User: A leucine sits in the middle of an exposed strand of Rof, a transcriptional antiterminator from a Gammaproteobacteria bacterium. How does this 63-residue minibinder meet it?

Target: MKKSGTPYHPIPCADYSRYECAIVQHQYLRLAWQDQQNFLQLHKVRPVDLLTRASEEFIIVLDEENHRHQVRLDYIRHCTILGNLCQ

Starting design: SSSDYRIYFGGPKGRNAYKLTGDYSSVSDSAIEKVIKEQYPDISEKELQELVKVFREWLKSLN

The two are predicted to dock like this:
């Protein structure tokens, strides 16, 4: 099932690189995004992967309860790097 | 009935879903700030104000 409220618009390359670096450097993020049910999600997350499917780009994150979220990059509303996993 | 909107905070203590009921246009910025600071007390003022704007934009999108 494909469900998209809007056409995907690629994010700036600098933002994509920021997510890549966070994965490689094992960073935690404070991430806010609008989910498929129109809820605003705000979590401390560990980004683990980036993927492209059907020309849409997604980040895979684990929240503090280790629940997995697949977030389309253009639905991200806020991202702050909080530091490394050594916490 | 009014729309029922929830803000979810993640993490081990992150089952705090703050339920917004009734007329969400009456929610003040200070109420939003309070919710965020309760979850993230060490958040910088700059990031806090960015998140308040995010919440406002999200609330507008529900109309």
């Amino acid at each position: 099932m494909k469900k998209s409220g809007t056409p995907y618009h690629p994010i700036p390359c600098a933002d994509y690189s920021r997510y890549e670096c966070a994965i490689v450097q094992h960073q935690y993020l404070r991430l806010a995004w609008q989910d498929q049910q129109n809820f605003l999600q705000l979590h401390k997350v560990r980004p683990v992967d980036l993927l492209t499917r059907a020309s849409e780009e997604f980040i895979i994150v684990l929240d503090e309860e280790n629940h997995r979220h697949q977030v389309r990059l253009d639905y991200i509303r806020h991202c702050t790097i909080l530091g490394n996993l050594c916490q | 009935s009014s729309s029922d909107y929830r803000i979810y905070f993640g993490g081990p203590k992150g089952r705090n879903a703050y339920k917004l009921t009734g007329d969400y246009s009456s929610v003040s910025d200070s109420a939003i700030e309070k919710v965020i600071k309760e979850q993230y007390p060490d958040i910088s003022e700059k990031e806090l104000q960015e998140l308040v704007k995010v919440f406002r934009e999200w609330l507008k999108s529900l109309n």

Expert: Every structure and binding outcome here is a computed prediction, not a measurement. That leucine, Rof's L42, touches binder F9, Y40, L51 and F55. The binder's first strand pairs with the backbone of Rof's L40 and L42, while its second helix lies across the target's sheet.

User: Is the I7Y, P12N, W58F mutant a poorer binder than the starting design?

Expert: No, it is predicted to be equivalent, so the start remains the working design. On the second helix, F58 keeps tryptophan's packing against Rof's Q34, F39 and L40, but cannot hydrogen-bond to the target's N38 backbone. Strand position 7 and loop position 12 only graze Rof before and after.

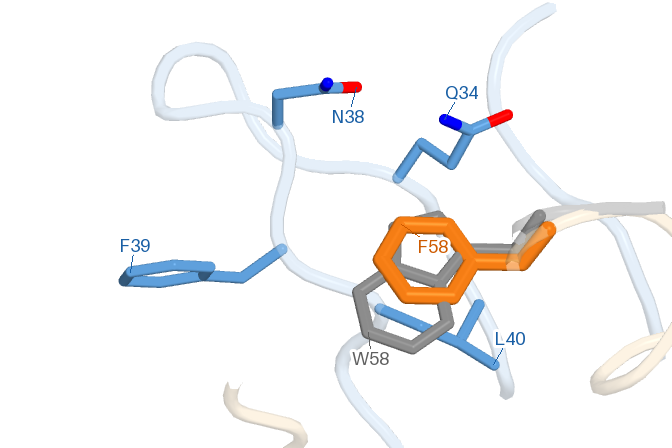
W58F beside Rof's Q34, N38, F39 and L40, with the old side chain gray, the new one orange and target residues blue. Throughout, dashed lines are the polar contacts of just the one model drawn; the text counts only contacts that most of the models share.

User: How would L51S, S61A and L62D change the interaction?

Expert: They would greatly weaken predicted binding. All lie on the second helix, where L51 rests against Rof's L42 and H78 and the others hardly reach the target. Losing leucine's hydrophobic bulk is a plausible cause, but the mutant cannot be placed reliably, so its contacts are unknown.

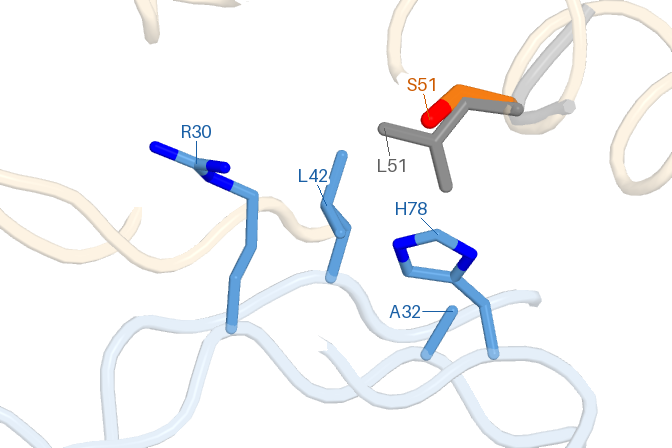
L51S laid onto the earlier design's pose, near Rof's R30, A32, L42 and H78.

User: Does the Y8I, F9I, Y40F mutant show enhanced affinity?

Expert: Yes, predicted affinity is enhanced, and this becomes the working design. On the first strand, I8 keeps tyrosine's contacts with Rof's F39 through L42, and I9 still meets Rof's L42. Loop residue F40 adds Rof's H43 to R30 and L42. Backbone pairing extends, joining binder R6 to Rof's L40 and binder G10 to Rof's K44, and binder I36 reaches the central leucine. Beta-branched isoleucines favor strands, which may help, though no substitution is isolated here.

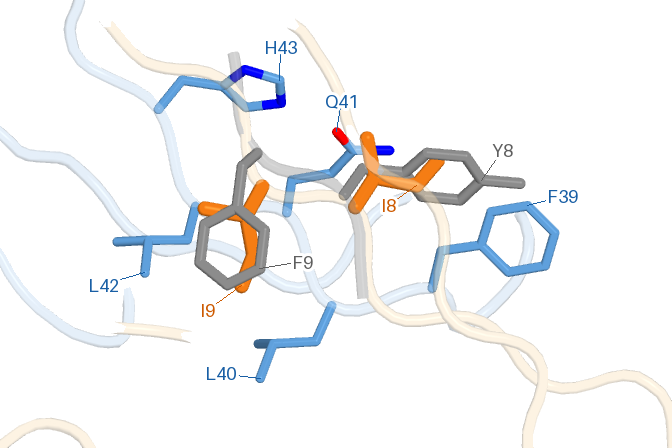
Y8I and F9I along Rof's strand from F39 to H43.

User: Describe the binding consequence of R15L.

Expert: None, as modelled. On the second strand, arginine skims Rof's H43, E65 and H67. Leucine gives a backbone hydrogen bond to Rof's E65, with no evident benefit.

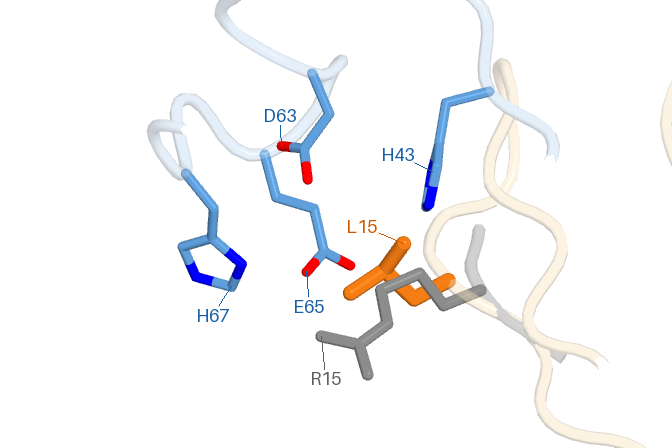
R15L near Rof's H43, D63, E65 and H67.

User: Should I7V, I8Y, Y24P be considered a downgrade?

Expert: No, the prediction is essentially a lateral move. V7 sits more firmly against Rof's L40, Y8 matches isoleucine's contacts, and loop position 24 stays off the interface. Binder G10 lets go of Rof's K44, and binder I36 of Rof's L42, without apparent net cost.

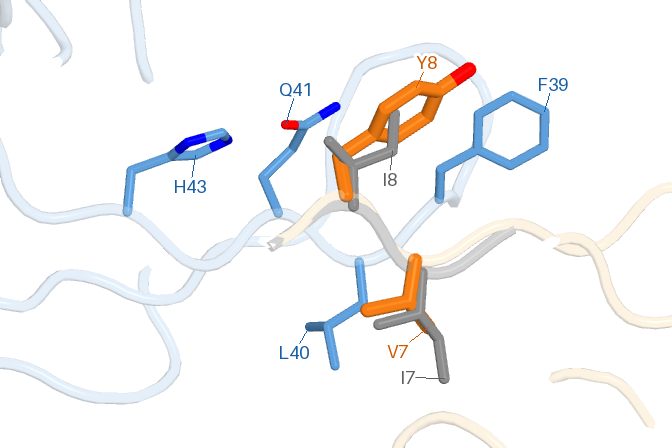
I8Y and I7V beside Rof's F39, L40, Q41 and H43.

User: Is R6Q a poorer binder than the working design?

Expert: No, an equivalent one is expected. Glutamine gives up arginine's packing against Rof's F39 but preserves the first strand's backbone bond to Rof's L40, which needs no particular side chain.

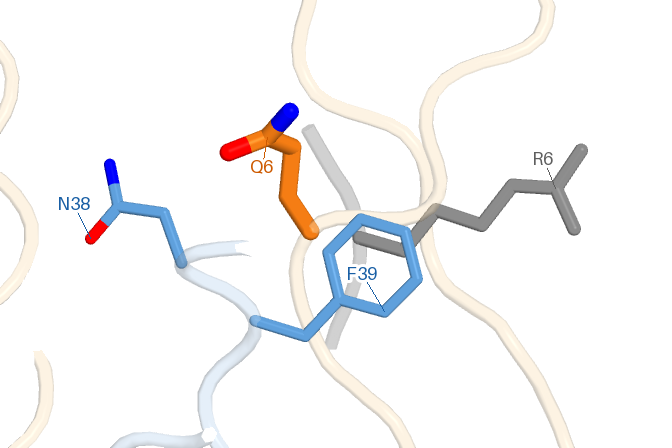
R6Q beside Rof's N38 and F39.

User: How would G10S, R15K and K34R change the interaction?

Expert: They likely wouldn't change it, by the prediction. S10 keeps glycine's strand pairing and adds contact with Rof's H43, K15 settles against Rof's E65, and position 34 on the first helix remains uninvolved. Extra contacts need not mean a better design.

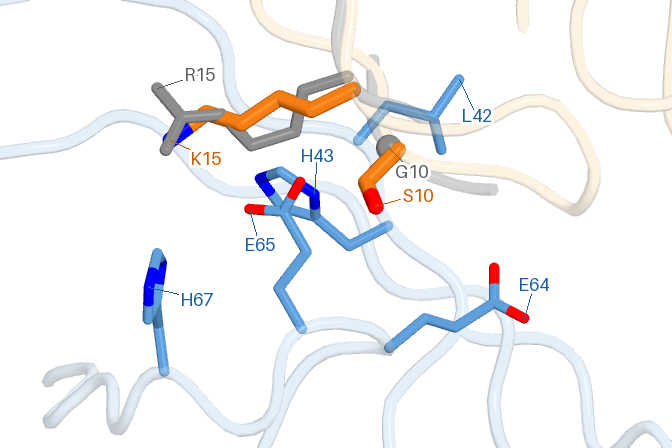
G10S and R15K near Rof's L42, H43 and E65.

User: Does I8L, I43Y, F55Q show enhanced affinity?

Expert: No, computed affinity is sharply diminished. The binder shifts: position 8 loses its backbone pairing, and G10 pairs with Rof's L40 instead of L42 and K44. Loop position 43 still meets Rof's R30. On the second helix, F55 covers Rof's L40 and L42, whereas Q55 reaches only the former. A polar amide probably suits those leucines badly, but the other substitutions may share the blame.

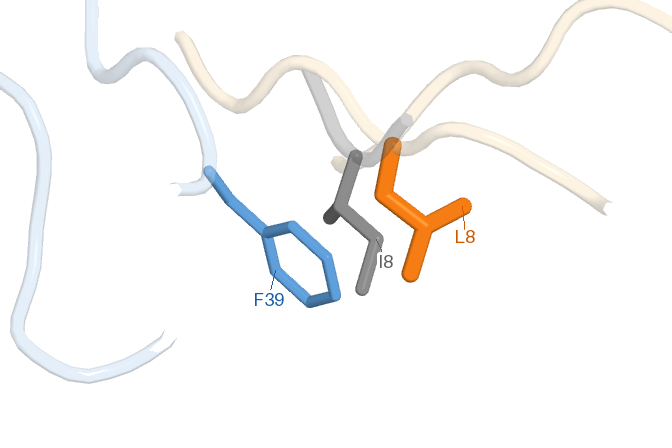
I8L near Rof's F39, with the old binder laid onto the new pose.

User: What is the binding consequence of I9L, P12K and I43Y?

Expert: Decline, and a large one is predicted. L9 still meets Rof's L42, K12 stays peripheral, and Y43 adds a hydrogen bond to Rof's R30. However, binder F40, I36 and G10 lose their respective contacts with Rof's R30, L42 and K44. The bulkier tyrosine or reshaped position 9 may disturb the packing, though the contacts don't fully explain so steep a fall.

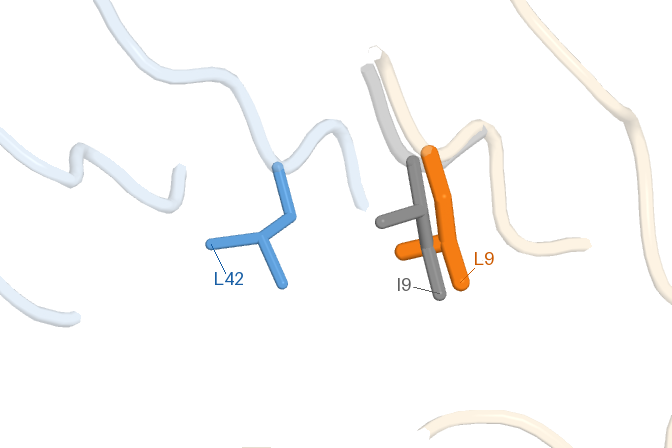
I9L beside Rof's L42.

User: Should E47K be considered a downgrade?

Expert: Yes, a predicted downgrade. From the second helix, glutamate forms a salt bridge with Rof's R30 and hydrogen bonds with its H78 and T80. Lysine retains only packing against that threonine. Reversing the charge beside an arginine probably turns attraction into repulsion.

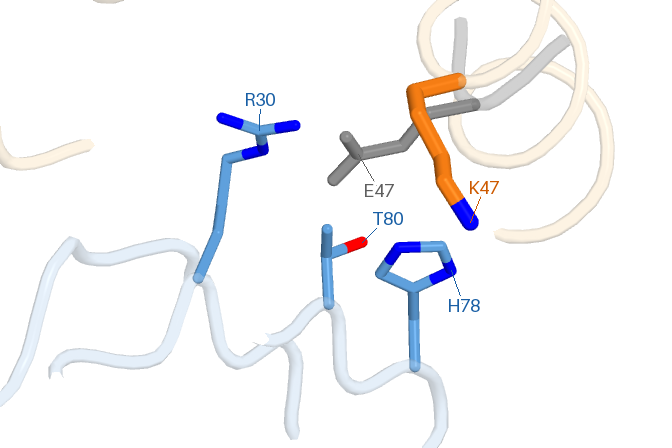
E47K near Rof's R30, H78 and T80.

User: Is I7V, G10S, K19V a poorer binder?

Expert: No, it is modelled as equivalent. V7 closes on Rof's L40, while S10 trades the backbone bond to Rof's K44 for hydrogen bonding and packing with its H43. Position 19, on the second strand, makes no lasting contact either way.

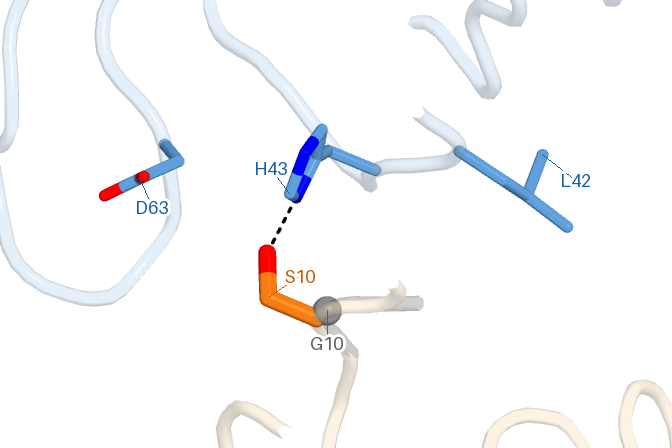
G10S near Rof's L42, H43 and D63.

User: How would I8N, E50S and L51Y change the interaction?

Expert: They are expected to weaken it. N8 hydrogen-bonds to Rof's Q41 but leaves its F39. On the second helix, S50 closes on Rof's H78, and Y51 reaches beyond leucine's contacts to Rof's R30, A32 and T80. Binder E47 meanwhile loses Rof's H78. Tyrosine may crowd the glutamate, and asparagine is generally a poor strand former.

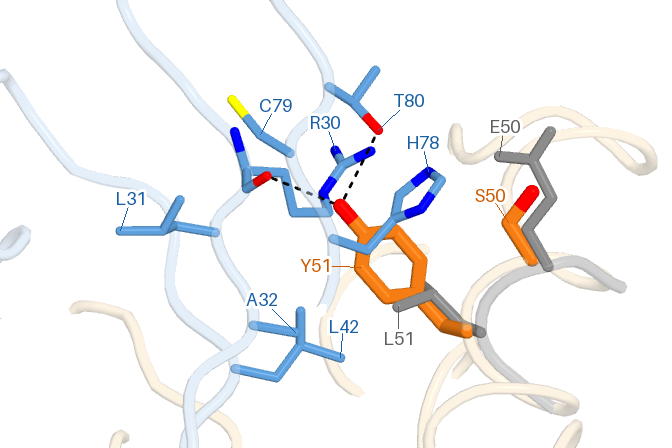
L51Y and E50S near Rof's R30, A32, L42, H78 and T80.

User: Does F40Y show enhanced affinity over the working design?

Expert: Yes, enhanced in the prediction, so it joins I8 and I9 in the working design. The restored tyrosine still lies against Rof's R30 and L42, leaves its H43, and hydrogen-bonds to its K44 backbone. The hydroxyl is the only chemical difference, so that bond probably helps, even as binder I8 loses Rof's F39 and binder G10 loses Rof's K44.

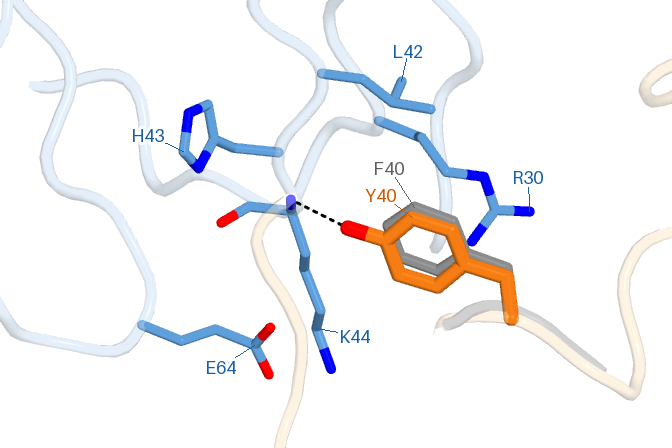
F40Y among Rof's R30, L42, H43 and K44.

User: Give a verdict on the binding consequence of I9F, G10S and Y40F.

Expert: Decline, as computed. F9 still touches Rof's L42, but S10 swaps backbone pairing with that leucine for contacts with Rof's H43, and F40 cannot bond to Rof's K44. The missing hydroxyl could be enough to explain it.

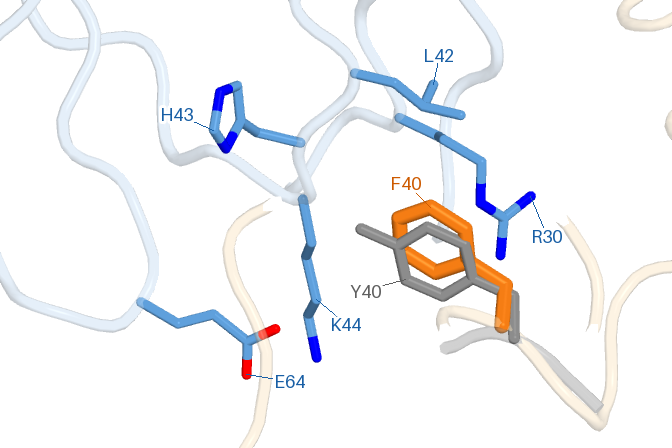
Y40F near Rof's R30, L42, H43 and K44.

User: Does F55W count as a downgrade?

Expert: Yes, the model predicts a downgrade. Phenylalanine nestles against Rof's L40 and L42, whereas tryptophan merely brushes the former. The larger ring apparently fits this space poorly, despite being hydrophobic.

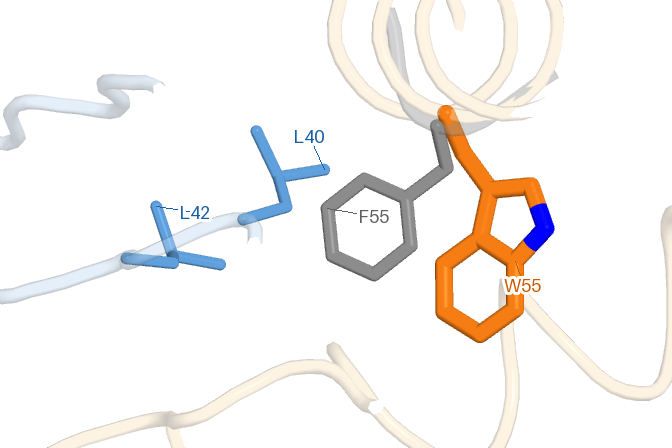
F55W beside Rof's L40 and L42.

User: Is G10S, R15L, Y40F a poorer binder?

Expert: Yes, it is predicted to be poorer. S10 gains backbone bonds to Rof's H43 and K44, and L15 to its E65, while F40 loses tyrosine's bond to the target backbone. Since G10S and L15 appear in earlier neutral mutants, Y40F is the likeliest cause.

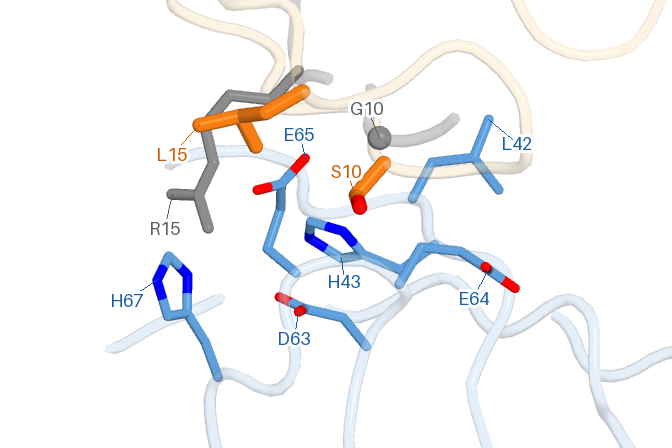
G10S and R15L near Rof's L42, H43, E65 and H67.

User: How would R6K, I8A and L51S change the interaction?

Expert: They would weaken it severely, according to the model. K6 loses the backbone bond to Rof's L40, and A8 stays paired but no longer reaches Rof's Q41. S51 gives up leucine's contacts with Rof's L42 and H78, and nearby binder E47 loses its hydrogen bonds to Rof's H78 and T80. Both mutants containing L51S fare very badly, suggesting that leucine supports this patch, though neither isolates it.

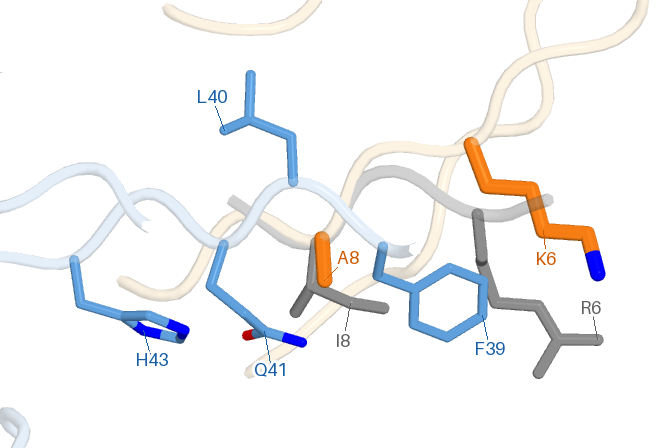
I8A and R6K beside Rof's F39, L40, Q41 and H43.

User: Does I7V, R15S, Y40F show enhanced affinity?

Expert: No, modelled affinity is diminished. V7 gains packing against Rof's L40 and S15 hydrogen-bonds to Rof's E65, but F40 again lacks the bond to Rof's K44. These peripheral gains seem unable to replace it.

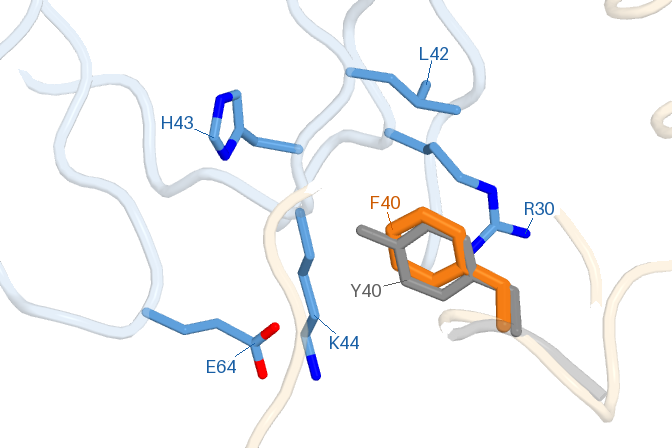
Y40F beside Rof's R30, L42, H43 and K44.

User: Describe the binding consequence of D4F.

Expert: Decline, by prediction. In the loop before the first strand, aspartate only grazes Rof's F39, and phenylalanine finds no stable partner. The contacts don't explain the loss.

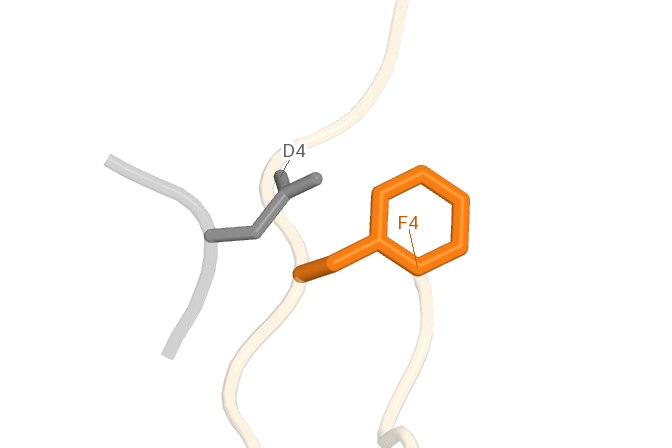
D4F with the old binder laid onto the new pose and no target residue close enough to draw.

User: Which design is best overall?

Expert: The working design that F40Y produces: SSSDYRIIIGGPKGRNAYKLTGDYSSVSDSAIEKVIKEQYPDISEKELQELVKVFREWLKSLN

It is predicted to bind far better than the start, with a confidently modelled interface. Because position 40 returns to tyrosine, it differs from the start only by Y8I and F9I, which together account for the gain.

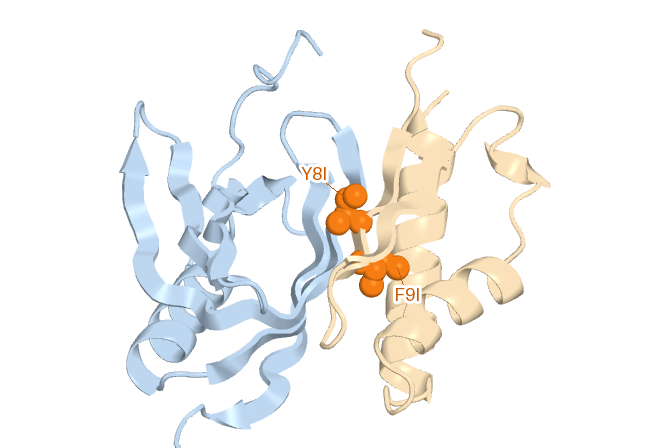
The final complex, with Rof pale blue, the binder pale orange and the Y8I and F9I side chains as orange spheres.

User: What does this target want from a binder?

Expert: The predictions favor a strand whose positions 6, 8 and 10 pair with the backbone of Rof's L40 and L42, with isoleucines at binder positions 8 and 9, although tyrosine seems tolerated at 8. They favor well-fitted hydrophobic side chains over those target leucines, notably binder L51 and F55, with an aromatic ring at 58. Beside this patch they favor polar anchors: binder E47 facing Rof's R30, H78 and T80, and binder Y40 reaching Rof's K44 backbone.

They disfavor a positive charge at binder position 47, removing the hydroxyl at 40, tryptophan at 55 and phenylalanine at 4. Serine or tyrosine at 51, tyrosine at 43 and glutamine at 55 also look risky, though they appear only alongside other substitutions. Added contacts from binder positions 7, 10 and 15 bring no predicted gain.